The target is a four helix bundle protein from Betaproteobacteria.

Target sequence: MAIHTQLPIHKTGSELLGLVARIHAQMPRGYKRSVGDKIIGHCSEMLDLMALANATKNEQRAKHIQDILKHNRAATVWLRVGFDLRAVSTEPWSKSIQMLDNVGKQASGWLNKTREKAPAA

Starting minibinder sequence: SDEEEDDIIEVIIIIPLIGALIDLAIDDGKKYIKLADDDDDDDDDDKKKKDLIQYIIDDIKEIRELLDRLEELLKKLA

Here is the predicted structure of the unmutated complex.
């Protein structure tokens, strides 16, 4: 019925991916392949997992959402590394962290809801 | 050399990466303590606490691997 691109979490994730692509483009050469690729990779994985979570349910959905949260945490770490190394400017760093926090809160709520409906004894 | 320069860049990156993982583990520990002090929601709180412990365990494993890699790189550059 509903496709994943209509999910609010996916819309936020897509906007985040656009922002981190601009961060990558503006990174110093020495940090693009090391730090930049890590950031984009984790954000891209979150989008793929949102589609998988939408297409599955119960334990499979919960597993995919937990993986979204793992990538969310990893992207936060790598953006912090980029900021500490002055490879990411304050404004795009702050905005990307805010978007990651937003995605993380949505994923946590989605996980809680998925666990409430799980068939358990 | 180009290989030596890449190794130096990796050392420069690994150090703040370890720091960021430690900070993340500390934040998760603080969240765990807050959940342990709140006795209202047992089942949902138990699942969140297990998730936080697993996050910390995963971070420690990654830190250990990064420390091993850092030692390897520094020996190579010596």

Every structure and outcome here is computed, and none is measured.

The first candidate, I13T, yields a looser predicted binder of the target. On the binder's first helix, I13 rests against the target's Y31, V35 and W78, whereas threonine keeps only W78. A smaller, polar side chain probably covers this hydrophobic patch less well. Elsewhere, binder D6 gains a salt bridge to target R33 and binder K47 slips off target R115. The starting design remains the incumbent.

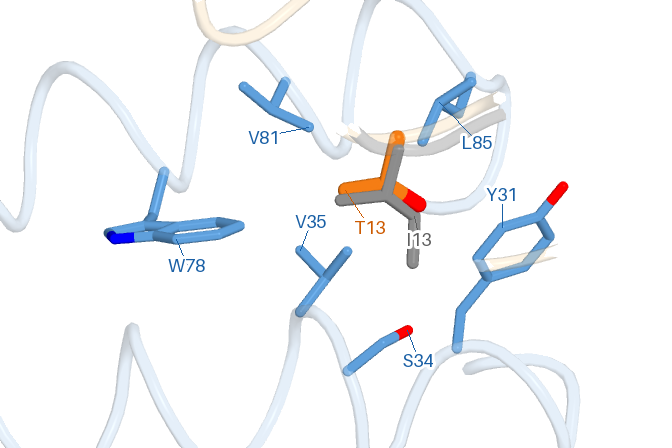
Binder swap I13T near Y31, V35 and W78, with the old side chain in gray, the new one in orange and target residues in blue. The close-ups each come from a single predicted structure, whose polar contacts are dashed; some don't hold up in repeat predictions, and the text doesn't count them.

Following I12K, the complex is predicted to be far more stable. This first-helix position only grazes the target's Y31 and L85, whether it holds isoleucine or lysine, so the contacts do not explain the gain. Lysine may simply sit more comfortably at a water-exposed edge. The candidate becomes the incumbent.

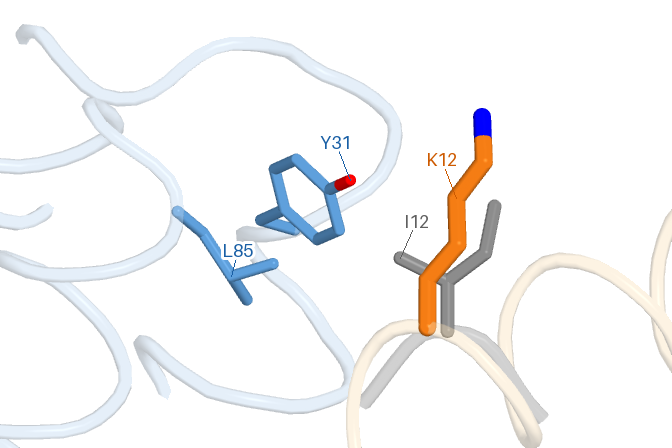
Binder swap I12K beside the target's Y31 and L85.

K47N and Y55W together strengthen the predicted interaction. Both lie on the binder's second helix. Tryptophan keeps the tyrosine's contact with target R73 and extends its larger ring system to L69. Asparagine settles against target R115, which the lysine only brushed, and removes a positive charge from beside that arginine. Either could be responsible, and both are carried forward.

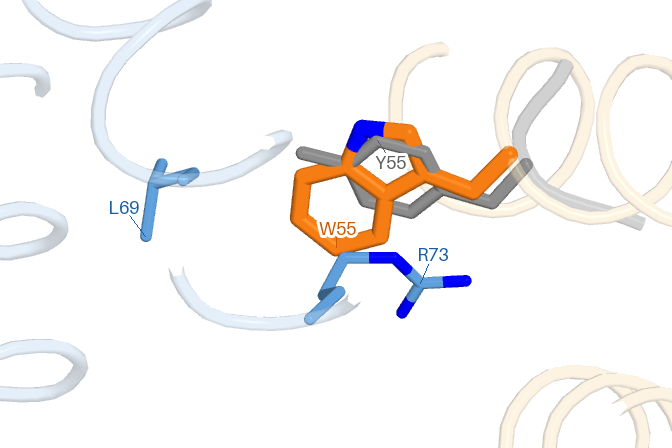
Binder swap Y55W with the target's L69 and R73.

For N47T with D51S, the predicted call is worse. Threonine makes only glancing contact with target R115, and serine gives up the salt bridge that binder D51 formed with the same arginine. Losing that charge pair is a plausible cause, though the two swaps cannot be separated. The incumbent stays.

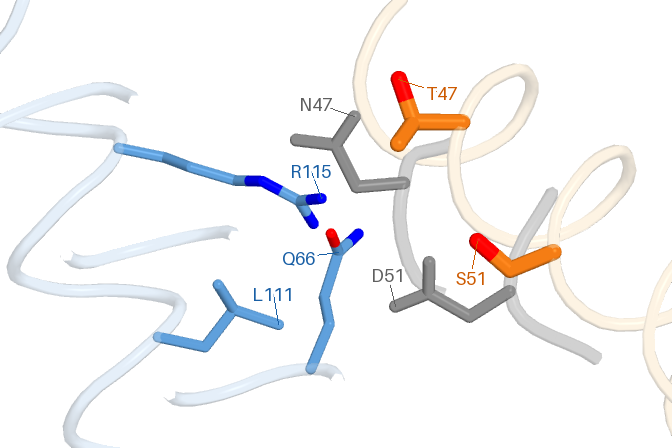
Binder swaps D51S and N47T near the target's Q66, L111 and R115.

Applied to the incumbent, L24Y and D51E give a far looser binder in the model. On the first helix, tyrosine keeps the leucine's contact with target R73 and adds V77, while glutamate preserves the salt bridge to R115. However, binder N47 comes away from R115, and binder W55 from L69. The bulkier ring or the longer acid may be shifting the second helix. Neither swap is kept.

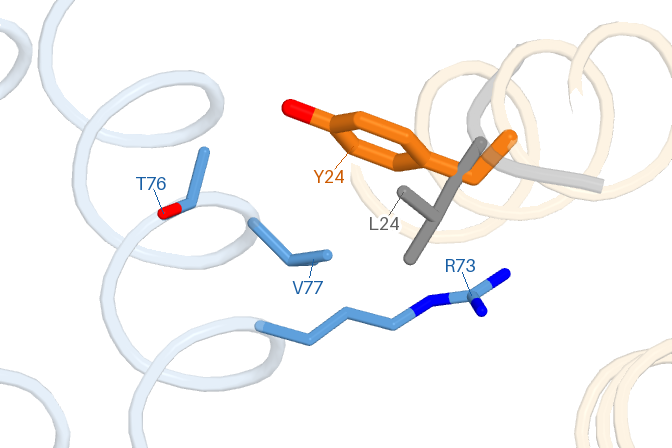
Binder swap L24Y against the target's R73, T76 and V77.

With L21H and L24F, the modelled complex is far less stable. The binder's two leucines lay against target V77 and R73, respectively. The candidate cannot be placed on the target with any certainty, so there are no reliable new contacts to read. A polar histidine facing valine, or a rigid ring beside the arginine, could disturb the fit. The incumbent is unchanged.

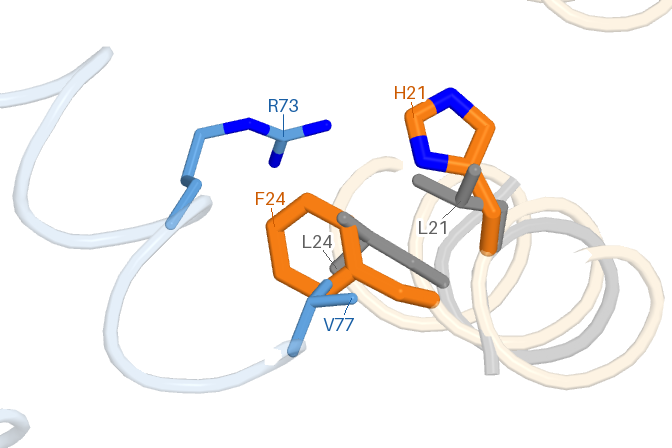
Binder swaps L24F and L21H near the target's R73 and V77, with the variant laid onto the earlier design's pose.

The thing to know about I13L is that it greatly weakens the predicted interaction. Isoleucine nestles against the target's Y31, V35 and W78, while leucine only skims S34, V35, V81 and L85. The two side chains are alike in size and hydrophobicity but branch at different carbons, which suggests that this patch selects for shape. I13 stays.

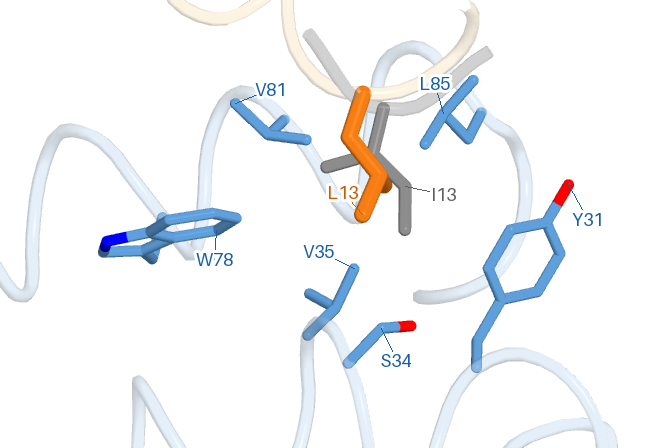
Binder swap I13L among the target's Y31, S34, V35, W78, V81 and L85.

L21W with D23Q comes out as no real difference in predicted binding. Tryptophan holds the leucine's contact with target V77 and reaches A74 as well. Glutamine, lacking a charge, loses the salt bridge from binder D23 to target R80. A gain may be cancelling a loss, or both changes may matter little. The incumbent keeps its place.

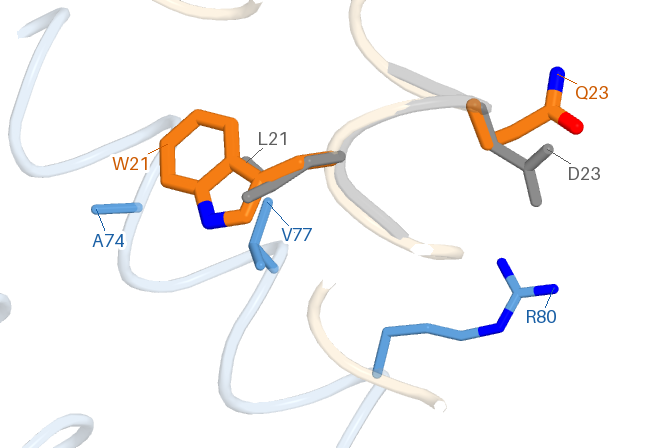
Binder swaps L21W and D23Q with the target's A74, V77 and R80.

L17I and N47Q yield a binder predicted to be much looser. Locally, little changes: isoleucine still meets target W78 and V81, and glutamine still meets R115. Farther off, binder I9 picks up target G30 and Y31 and binder D51 hydrogen-bonds to Q66, but binder P16 leaves L85 and binder L21 leaves V77. The first helix appears to reseat, perhaps because isoleucine branches closer to the backbone. Both swaps are dropped.

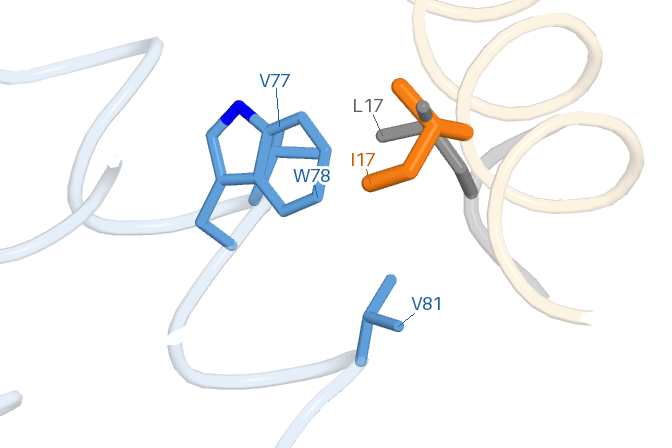
Binder swap L17I facing the target's V77, W78 and V81.

Following L24M and L66S, the computed complex is more stable. Where leucine touched only target R73, the flexible, unbranched methionine lies along R73, T76 and V77. Position 66, on the binder's second helix, has no lasting contact with the target before or after. Methionine is therefore the likelier contributor, although it is not tested alone. This candidate is the new incumbent.

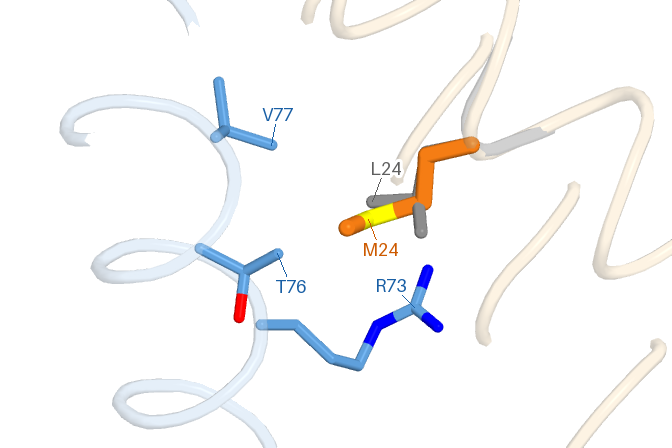
Binder swap L24M along the target's R73, T76 and V77.

D23A combined with M24Y sharply weakens the modelled interaction. Alanine cannot form the aspartate's salt bridge to target R80, and tyrosine retains R73 and V77 but misses T76. Position 23 lost its charge earlier, alongside L21W, at no net cost, whereas every candidate with an aromatic ring at 24 has done badly. That points toward the tyrosine without isolating it. The incumbent stands.

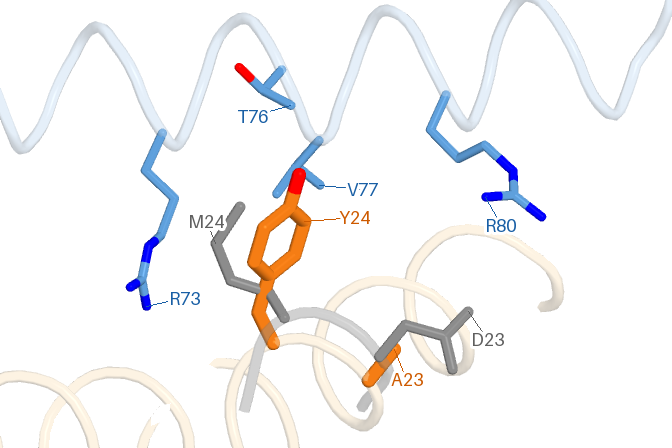
Binder swaps M24Y and D23A beside the target's R73, T76, V77 and R80.

For I13L, now on the incumbent that carries M24 and S66, the predicted call is worse. Leucine again trades firm contact with target Y31, V35 and W78 for light touches on S34, V35, V81 and L85. The penalty is smaller this time, but seeing it in two backgrounds supports a preference for isoleucine's shape. I13 is retained.

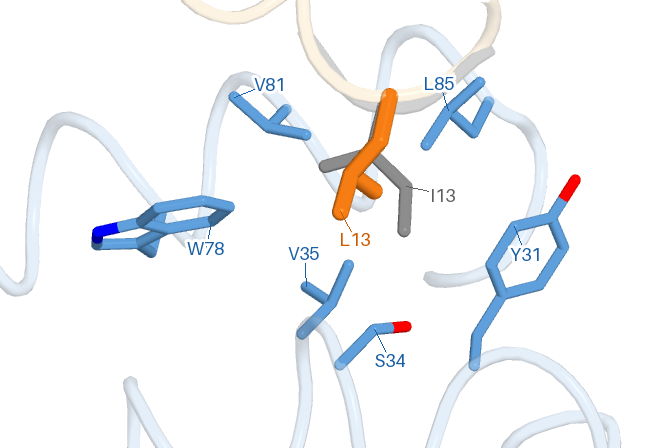
Binder swap I13L near the target's Y31, V35, W78 and L85.

L17M and L21F, applied together, give a looser predicted binder. Methionine keeps target W78 and V81, and phenylalanine keeps V77. Binder A20 gains contact with V77, while binder P16 loses L85. Both replacements are hydrophobic, so the cost may come from a small shift in how the first helix lies. The leucines remain.

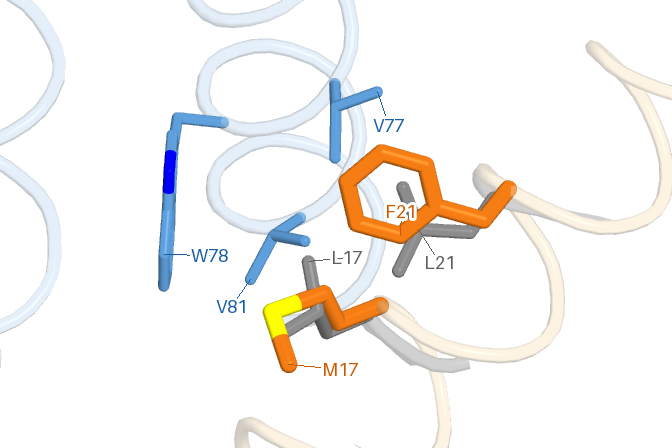
Binder swaps L17M and L21F against the target's V77, W78 and V81.

After D28E and N47Y, the complex is predicted to be about equally stable. On the first helix, glutamate maintains the aspartate's salt bridge to target R73. Tyrosine takes over the asparagine's contact with R115, and binder W55 adds a hydrogen bond to R73 that involves the backbone. Position 28 seems to accept either acid, and position 47 has room for a ring. The incumbent is not replaced.

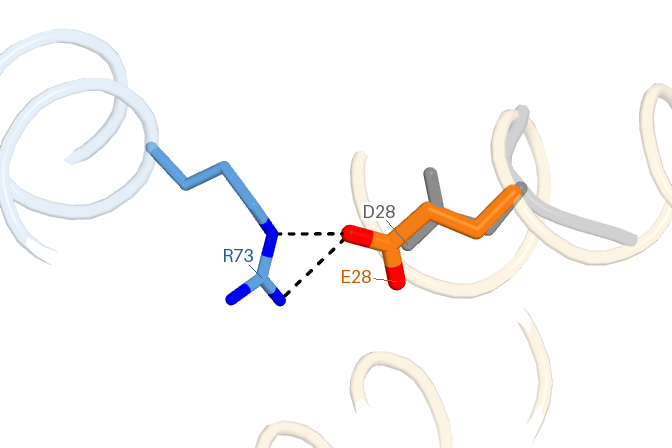
Binder swap D28E with the target's R73.

D44Q and N47R leave the predicted interaction essentially alone. On the second helix, glutamine keeps the aspartate's contact with target N112 and adds a hydrogen bond to its backbone. Arginine stays against target R115 and bonds to that backbone too, but brings two positive charges close together. Binder D51 also gains a hydrogen bond to target Q66. Repulsion may offset the new bonds, or these bonds may be worth little in competition with water. Neither swap goes forward.

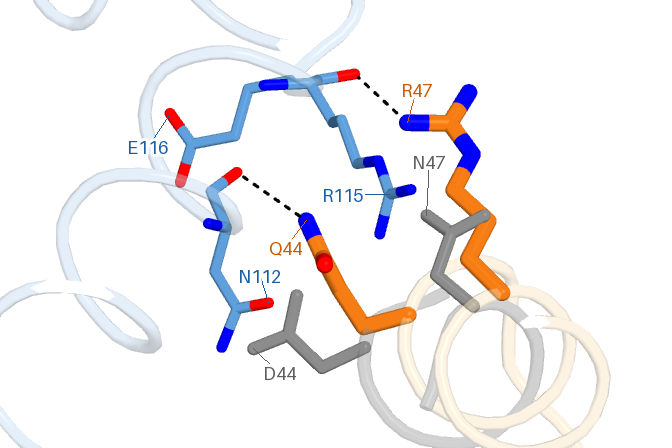
Binder swaps N47R and D44Q near the target's N112, R115 and E116.

For L17A with L21I, the model's call is far worse. Alanine still touches target W78 but no longer reaches V81. Isoleucine keeps V77, and binder M24 loses its contact with T76. Shortening position 17 probably leaves a gap in the hydrophobic core of the interface, though the swap at 21 may share the blame. The incumbent holds.

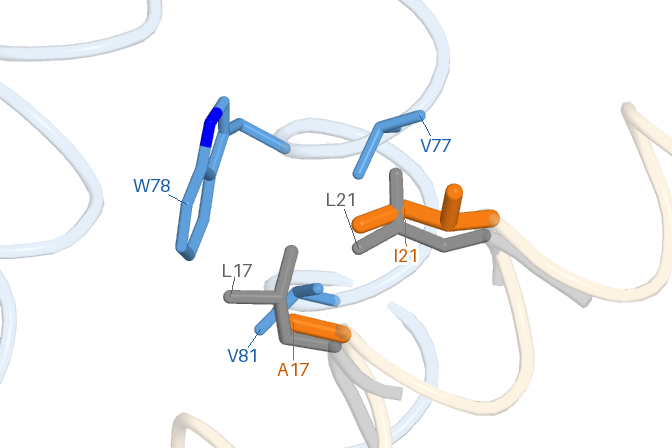
Binder swaps L17A and L21I facing the target's V77, W78 and V81.

K12I and W55Y yield a binder predicted to be roughly equivalent to the incumbent. Both restore starting residues. Position 12 still only grazes target Y31 and L85, and tyrosine keeps R73 while giving up L69. This is surprising given the large earlier gain from I12K, and the contacts do not account for it. The value of these residues may depend on the rest of the sequence. K12 and W55 stay.

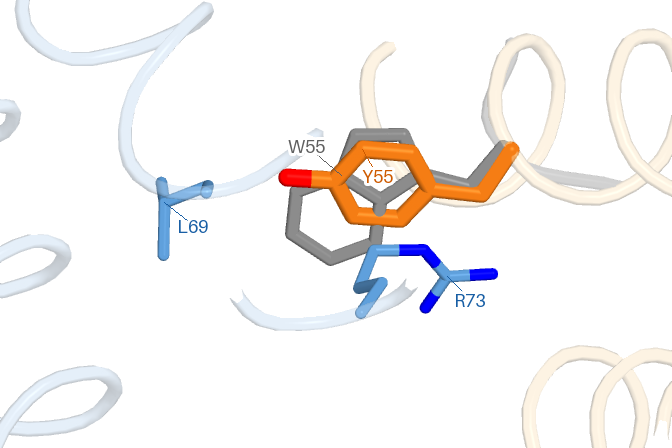
Binder swap W55Y with the target's L69 and R73.

The best design overall is this incumbent, carrying I12K, L24M, K47N, Y55W and L66S. It is predicted to bind far better than the starting design, and its interface is modelled with confidence.

Final sequence: SDEEEDDIIEVKIIIPLIGALIDMAIDDGKKYIKLADDDDDDDDDDNKKKDLIQWIIDDIKEIRESLDRLEELLKKLA

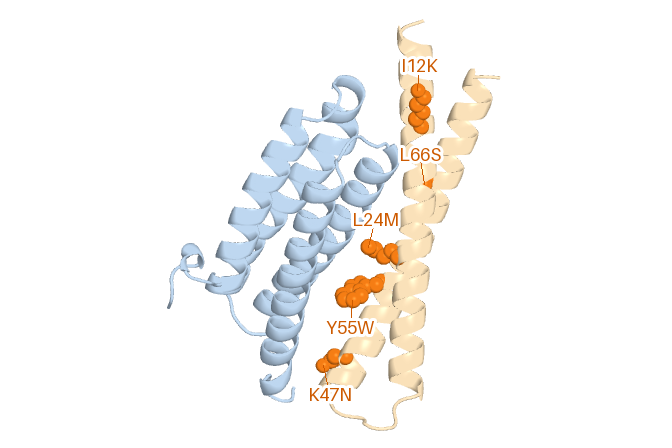
The whole final complex, with the target in pale blue, the binder in pale orange and the side chains that differ from the start as orange spheres.

The predictions favor a first helix that lays closely fitted aliphatic side chains across the target's hydrophobic face. The clearest preference is for binder I13 against target Y31, V35 and W78, where threonine and leucine each fare worse as single swaps. Binder L17 covers target W78 and V81, and every candidate that replaces it loses ground, though always with a second swap present. Binder P16 meets target L85, and binder A20 meets R80. Position 21 suits leucine against target V77, with tryptophan tolerated in one pairing. At 24, the favored residue is a flexible methionine spanning target R73, T76 and V77.

Around that core, the favored designs match the target's arginines with binder acids: D28 and D59 for R73, D51 for R115, and D23 for R80, although D23 can be given up in at least one context. An aromatic residue at binder position 55 lies against target R73, with tryptophan also reaching L69. Binder positions 44 and 47, beside target N112 and R115, look more permissive. Lysine at the binder's edge position 12 gives a large predicted gain in one background but does not appear essential later.

The predictions argue against shrinking or reshaping the binder's side chains at 13 and 17 and, less directly, against an aromatic ring at 24 or the loss of the acid at 51. They also give little reason to chase extra hydrogen bonds at the rim, which bring no net gain here. Above all, they favor side chains whose shape lets both binder helices stay seated on the target.